# Nanobody design against an AIG2-like gamma-glutamylcyclotransferase domain

The target is a protein containing a gamma-glutamylcyclotransferase AIG2-like domain, and the binder is a 121-residue nanobody. Every structure and binding effect described here is computed, and nothing has been measured.

Target sequence: MSSSGARHELLFSYGTLQLERVQLESFGRLLEGEEDAMPGFRRTMVEITDPEVLRKSGERFHPIVAPSGDPADEVAGKVFQVTAAELAAADLYEVADYKRVAVRLKSGKQAWVYIRA

Starting nanobody: DVQLQESGGGSVQAGGSLTLSCTASGLGVSFLIMGWYRQAPGKERELIATIYPRGGTDYKDSVQGRFIITRDNTGDNTKSTVTLQMNRLKPEDTAVYYCNTLDIFIDDETWGQGTRVTVSS

The two are predicted to dock like this:
Amino acid sequence: MSSSGARHELLFSYGTLQLERVQLESFGRLLEGEEDAMPGFRRTMVEITDPEVLRKSGERFHPIVAPSGDPADEVAGKVFQVTAAELAAADLYEVADYKRVAVRLKSGKQAWVYIRA
Amino acid sequence: DVQLQESGGGSVQAGGSLTLSCTASGLGVSFLIMGWYRQAPGKERELIATIYPRGGTDYKDSVQGRFIITRDNTGDNTKSTVTLQMNRLKPEDTAVYYCNTLDIFIDDETWGQGTRVTVSS
């Protein structure tokens, strides 16, 4: 059995982690993944009202992904196989503003996803 | 939250060099993608250099070979300092330069306040 056959976790990503360059430079490897979707969540555009943030970013709106309360909503992305160690490392970097939650994907898979706390 | 502190910049004659610095402070900053954008008067902000957590770099063609981005992280992962060494500066490099961080899990960005660079002919 290869070491890749050890315990793995599923991590859903709706954003930049889907890029191979990002995977290589953040995880040191390409992640094994496939397309999927996360029901009950919606990507919305939230207006930036803080004048300093608006000035610095140059944008009036930024996207967020959050529970919508409507099971017909969904957010598209990819689900990746990661190790428990990789998730633990990601958790160390994502403490105050984010949370990792369990979700049931459109495919029926159970996966983890990071969302804004 | 990630806190960004930029320094460096100023005025220099064409052919000269400048160094910009950006320190990200907060939990987990060493895992963020960091980089530099610039915005010349009347133009759109453009990404010019990127540095990844594991040290990989990407450059826009217009600065490739002249600008060097490097990164130094503290061992406790609470500070990450990115340096942009700008060599052989040209008048067209005149812009406000912005440090940027990106969290790849929720695609959250943080921007520096902007640092003015003026290159006179």

Numbering runs sequentially along each chain, without an antibody scheme. The target's site includes a helical stretch bearing R21, V22, E25, S26 and F27, the nearby G15, T16 and L17, a patch around A90 and Y93, and strand residues Y98 and Y114 to R116. Initially, the binder's CDR2 faces R21 and E25, its CDR3 reaches from T16 to the strands, and its framework meets R55 to S57. Each mutant is made from and compared with the baseline, the best design up to that point. Mutations always refer to the binder.

## The CDR2 turn and the T16 contact

G55S with D107Y is predicted to weaken binding greatly. In CDR2, serine only grazes target E25, as glycine does. In CDR3, D107 lies against target G15 and T16 and hydrogen bonds to both the side chain and backbone of T16. Tyrosine gives this up and rests on target P63. Losing a compact hydrogen-bond acceptor is the likelier cause, though the mutations are not tested separately.

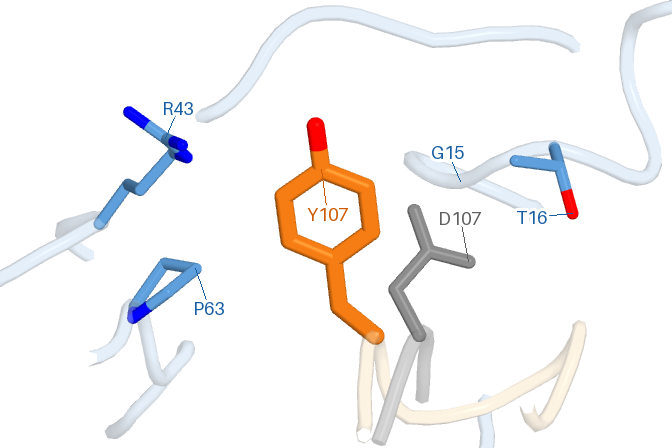
D107Y near target G15, T16 and P63, with the old side chain gray, the new one orange and target residues blue. Each close-up shows one of several predicted models, with close polar atoms joined by dashes; a bond that most other predictions lack is treated as absent in the text.

G55T with G56Y ranks higher and becomes the baseline. Binder position 55 goes from marginal contact to a backbone hydrogen bond with target E25. Y56 keeps the glycine's backbone bond to E25 and adds packing against target R21 and E25, whose long side chains offer a ring some nonpolar surface. Elsewhere, binder S30 gains a backbone bond to target S26. A more fully enclosed E25 plausibly explains the gain, which belongs to the pair.

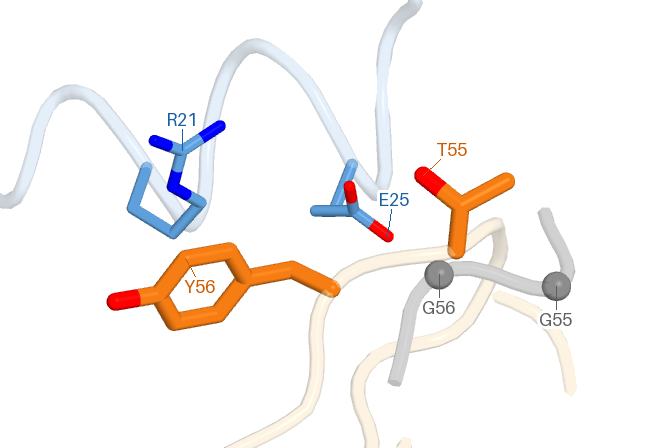
G55T and G56Y beside target R21 and E25.

## CDR1 and the neighboring loops

Predicted binding is much weaker for F31S with D107T. The CDR1 ring of F31 spans target S26, F27, A89 and A90, whereas serine reaches only Y93. T107 still touches target G15 but has none of the aspartate's hydrogen bonds to T16. Nonpolar packing and polar anchoring are lost together, and either could account for the drop.

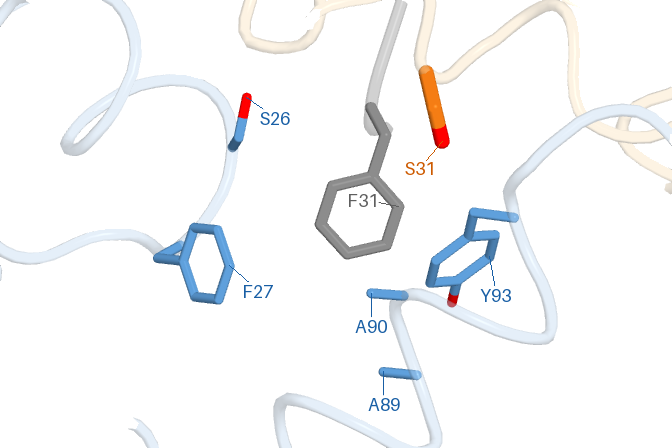
F31S with target S26, F27, A89, A90 and Y93.

F31Y with P53L leaves predicted binding about the same, and the baseline stays. Y31 keeps target S26 but trades F27, A89 and A90 for Y93. In CDR2, P53 packs only against target E25, while leucine extends to V22 and S26 and adds a backbone bond to E25. Both mutations may be tolerated, or their effects may cancel.

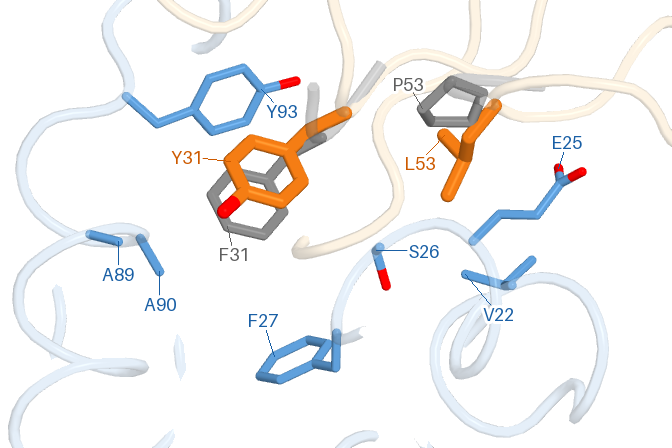
F31Y and P53L near target V22, E25, S26, F27 and Y93.

G28W with R54L is computed to be unfavorable. Binder G28 hardly reaches target Y93, and tryptophan settles on L92 instead. L54 retains packing and a backbone bond with target E25, but cannot replace the arginine side chain's hydrogen bond to the E25 backbone. Binder F31 also leaves target A89 and A90. The new tryptophan contact apparently does not offset these losses.

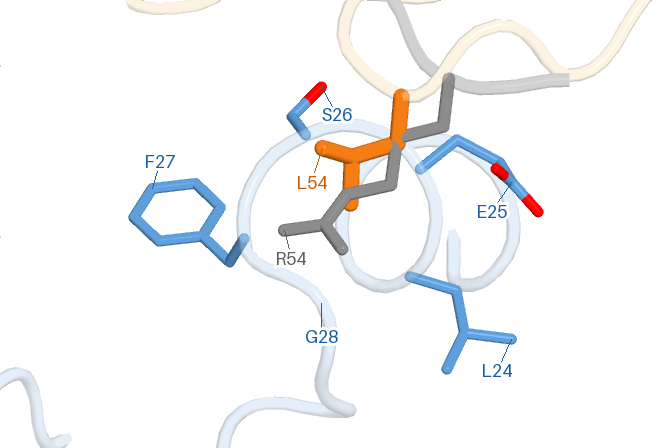
R54L beside target L24 to G28.

## CDR2 against R21 and E25

The mutant carrying Y52I and R54S ranks lower. Isoleucine keeps the tyrosine's contacts with target R21 and E25 and adds V22. Serine, however, is barely within reach of E25, where arginine both packs and hydrogen bonds. The contacts point to binder position 54, although the missing ring at 52 may also matter.

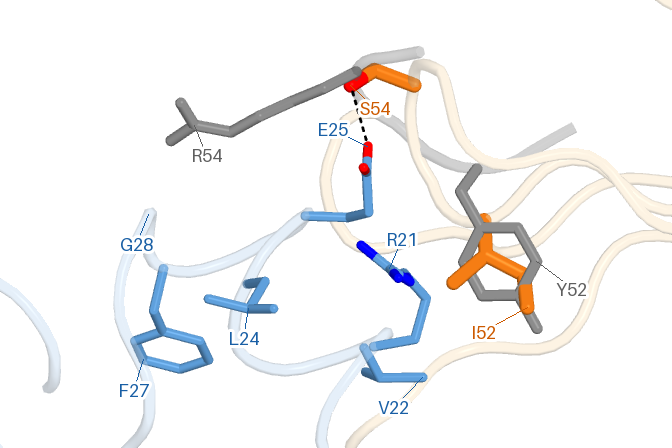
Y52I and R54S near target R21, V22 and E25.

Y52K with R54M is computed to be strongly unfavorable. No reliable binding geometry emerges, so the new contacts are unknown. Lysine would put a positive charge where tyrosine lies against target R21 as well as E25, and methionine lacks the arginine's hydrogen-bond donors. Both are possible reasons.

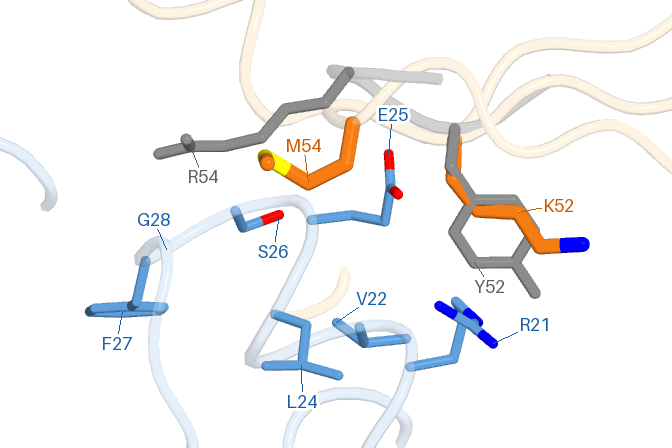
Y52K and R54M laid onto the baseline's pose, near target R21 and E25.

## The CDR3 tip and the flanking contacts

F31P with F105Y ranks far lower. Proline abandons the target patch covered by F31 and only brushes Y93. In CDR3, F105 sits among target F27, A90, Y93, Y98 and Y114. Tyrosine keeps A90 and Y114 but exchanges the others for L17 and E94. Its hydroxyl may suit this largely nonpolar pocket poorly, but proline could equally be distorting CDR1.

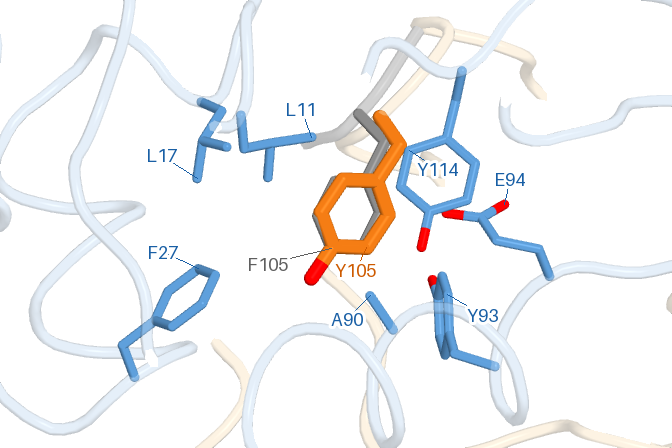
F105Y among target L17, F27, A90, Y93, E94 and Y114.

Y56G with I106L is predicted to weaken binding. Restoring glycine keeps the backbone bond to target E25 but removes the ring's packing on R21 and E25, and a salt bridge from binder D58 to R21 does not rescue the mutant. In CDR3, L106 meets target Y98, Y114 and I115 just as isoleucine does. This suggests that Y56 contributes, without excluding a cost from leucine's different shape.

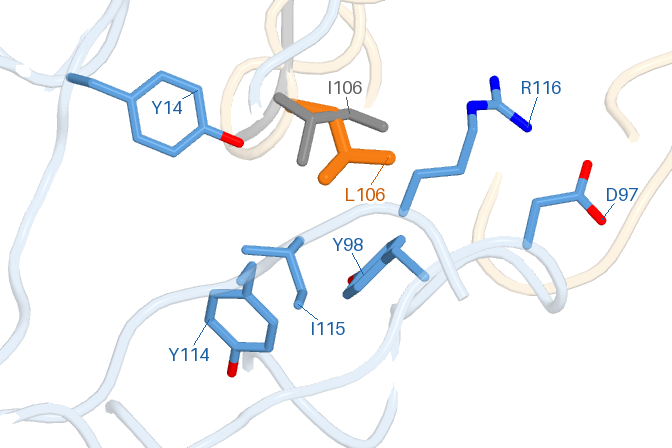
I106L against target Y98, Y114 and I115.

With Y52F and R54I, predicted binding is much weaker. F52 keeps target R21 and E25 and adds V22. I54 keeps packing and a backbone bond with E25, but loses the side-chain bond that arginine makes. Binder F31 also slips from target A89 and A90 toward Y93. These modest contact changes do not fully explain so large a drop.

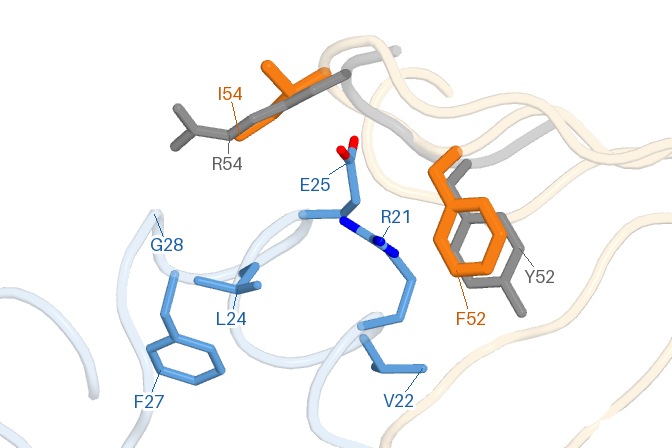
Y52F and R54I beside target R21, V22 and E25.

I104Y with F105M ranks lower. Binder I104 packs against target T16 and V22 and forms a backbone-to-backbone bond with L17. Tyrosine spreads onto L17 and S26 but loses that bond. M105 keeps target F27 and Y114 and reaches L11, while leaving A90, Y93 and Y98. The binder shifts as a whole, suggesting that the CDR3 tip helps set its position.

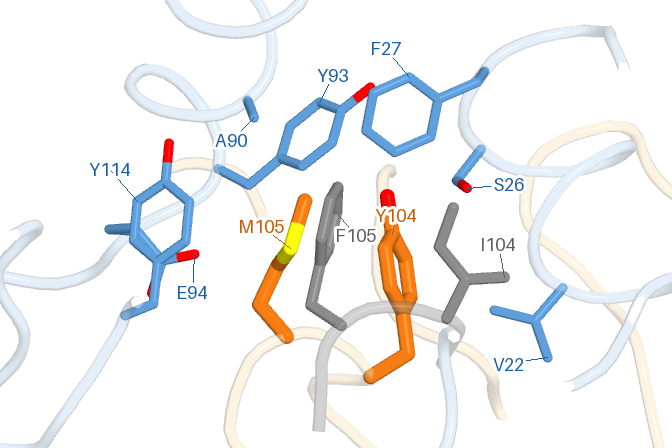
I104Y and F105M near target V22, S26, F27, A90 and Y114.

## Side chains facing both helical patches and the strands

F31I with Y52D is predicted to weaken binding sharply, and the complex cannot be modelled with confidence. The mutant removes both the ring on target S26, F27, A89 and A90 and the ring on R21 and E25. Aspartate might also repel E25, but there are no dependable contacts to confirm this.

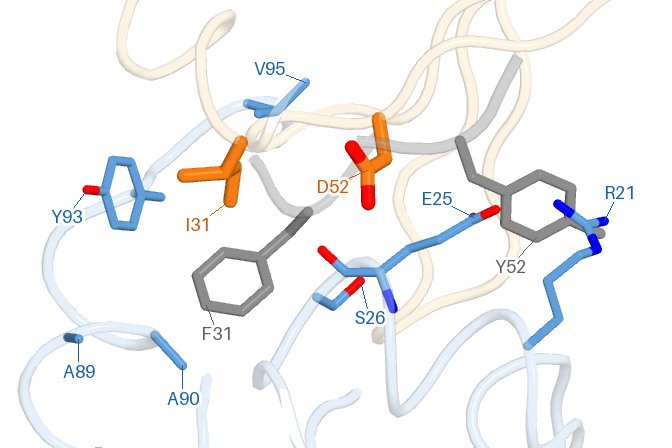
F31I and Y52D with target R21, E25, S26, A89 and A90.

Y56R with F105H also ranks far lower, and its placement on the target is uncertain. Arginine replaces a neutral ring beside the positively charged target R21. Histidine offers a smaller, more polar ring to the pocket lined by target F27, A90 and Y114. Either could be a poor chemical match.

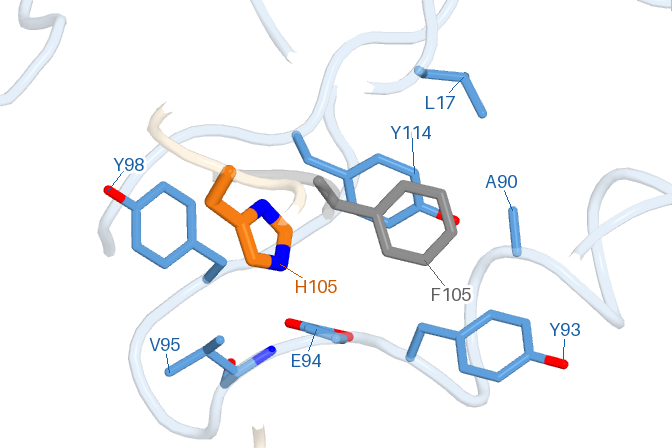
F105H among target A90, Y93, Y98 and Y114.

F31L with I106Y is computed to be highly unfavorable. Leucine touches only target Y93, leaving the patch that F31 covers. Y106 meets the same target residues as isoleucine, Y98, Y114 and I115, but neighboring binder I104 loses its backbone bond to target L17. The larger residue may displace CDR3 while CDR1 loses its aromatic contact.

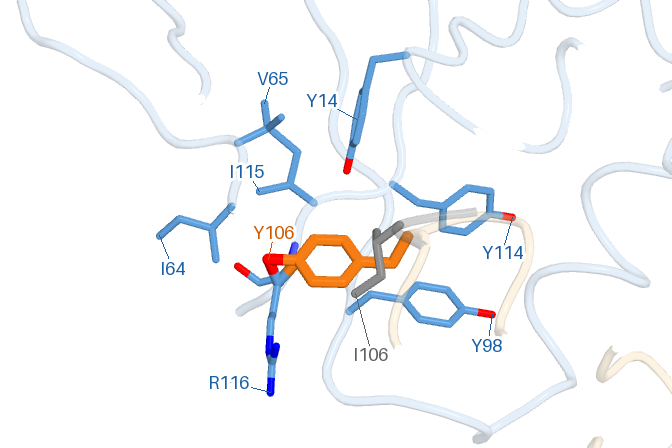
I106Y against target Y98, Y114 and I115.

Predicted binding is far weaker with L102N and I104L. CDR3 position 102 only skims target T16 with either residue. L104 keeps target V22 and the L17 bond, replaces packing on T16 with a backbone bond, and reaches Y93. The binder shifts, and its F31 leaves target F27 and A89. Local contacts explain little here; L102 may support the loop's shape, or the isoleucine's branching may matter.

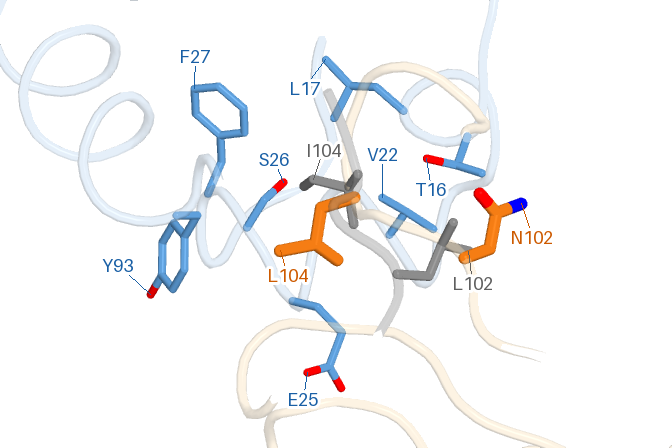
L102N and I104L near target T16, L17, V22 and Y93.

Y56Q with I104K is predicted to weaken binding greatly and yields no trustworthy complex. Glutamine removes the ring from target R21 and E25, while lysine brings a charge to where isoleucine packs against T16 and V22. Burying that charge would probably be costly, though its share of the loss is unknown.

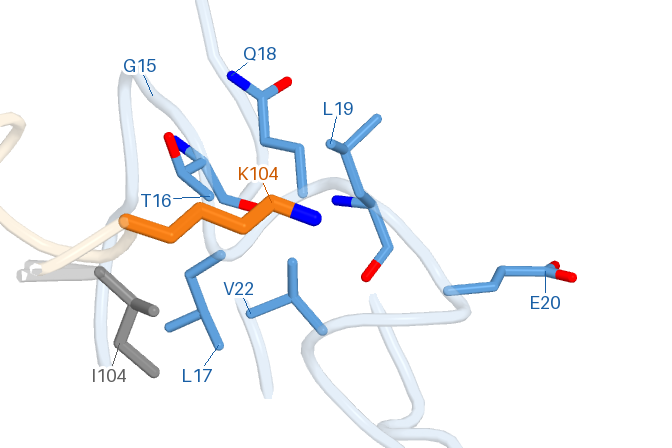
I104K laid onto the baseline's pose, near target T16, L17 and V22.

## Around Y93 and the strand edge

S30W with F31Y ranks about level with the baseline and is not carried forward. Binder S30 makes a backbone bond to target S26, whereas tryptophan has no persistent target contact. Y31 leaves the phenylalanine's patch to pack against and hydrogen bond with target Y93. Binder D1, V2 and L27 gain contacts at target E94 and V95, which may compensate. The S30 bond itself appears dispensable.

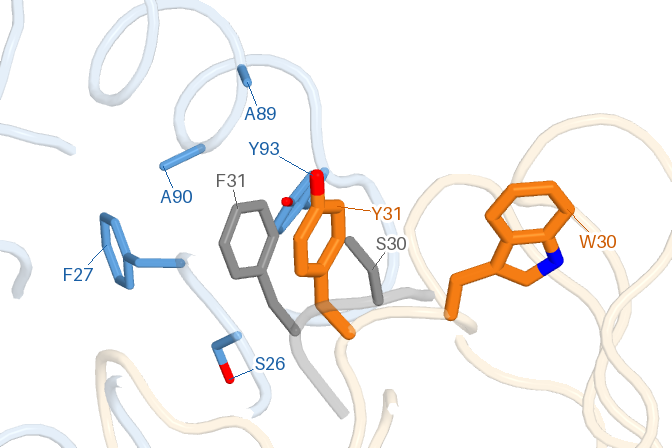
S30W and F31Y near target S26, F27, A90 and Y93.

The mutant with I33T and I106M ranks much lower. In CDR1, I33 lightly touches target T16 and V22, and threonine has no lasting contact. M106 keeps target Y98, Y114 and I115 and adds R116, while binder F31 loses target F27 and A90. Contacts at the mutated positions hardly explain the drop, so an effect on loop support is possible.

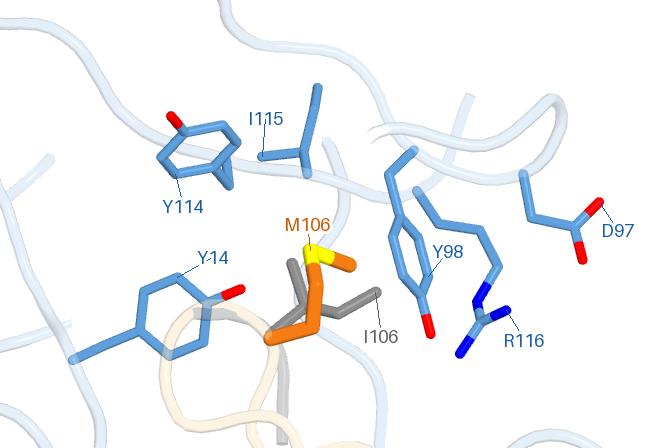
I106M against target Y98, Y114, I115 and R116.

G28I with L32T is predicted to strengthen binding and becomes the baseline. Binder G28 scarcely meets target Y93, while isoleucine packs against it. L32 also lies on Y93, but threonine makes no consistent target contact, and binder D103 moves from target Y93 to Y98. CDR1 thus contacts Y93 from a different position, perhaps with a better nonpolar fit. Neither mutation can be credited alone.

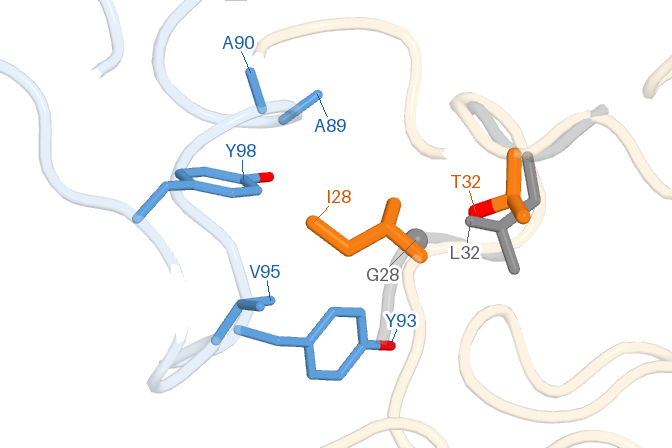
G28I and L32T near target A89, A90, Y93 and Y98.

## The assembled interface

The best design carries G28I, L32T, G55T and G56Y. Its predicted binding is much stronger than that of the starting nanobody, and its interface is modelled with confidence.

Final nanobody: DVQLQESGGGSVQAGGSLTLSCTASGLIVSFTIMGWYRQAPGKERELIATIYPRTYTDYKDSVQGRFIITRDNTGDNTKSTVTLQMNRLKPEDTAVYYCNTLDIFIDDETWGQGTRVTVSS

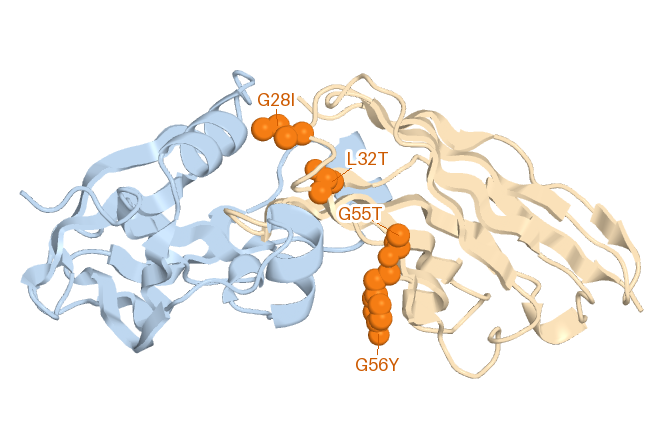
The final complex, with the target pale blue, the binder pale orange and side chains that differ from the start as orange spheres.

## What the target wants from a binder

Because mutations come in pairs, these preferences are inferences. Around target R21 and E25, the predictions favor tyrosines at binder positions 52 and 56, arginine at 54 and threonine at 55, combining ring packing with hydrogen bonds that largely involve backbone atoms. Every mutant replacing Y52, R54 or Y56 ranks lower, including those that supply a charge complementary to R21 or E25.

In CDR3, the predictions favor nonpolar I104 against target T16 and V22, F105 in the pocket of F27, A90 and Y114, and I106 on the strands. Small, acidic D107 supplies the hydrogen bonds to target T16. Binder D108 forms a salt bridge with target R116, and framework R45, W111 and Q113 hold target R55 to S57, though none of these is varied.

In CDR1, the predictions favor an aromatic residue at 31, with phenylalanine and tyrosine appearing comparable, and I28 against target Y93 together with T32. They argue against nonaromatic residues at 31, polar or charged replacements at 104 and 105, and giving up D107. Polar replacements for the lightly contacting I33 and L102 also warrant caution, as do seemingly conservative swaps in CDR3: a mutant can keep the same target neighbors and still be predicted to bind more weakly.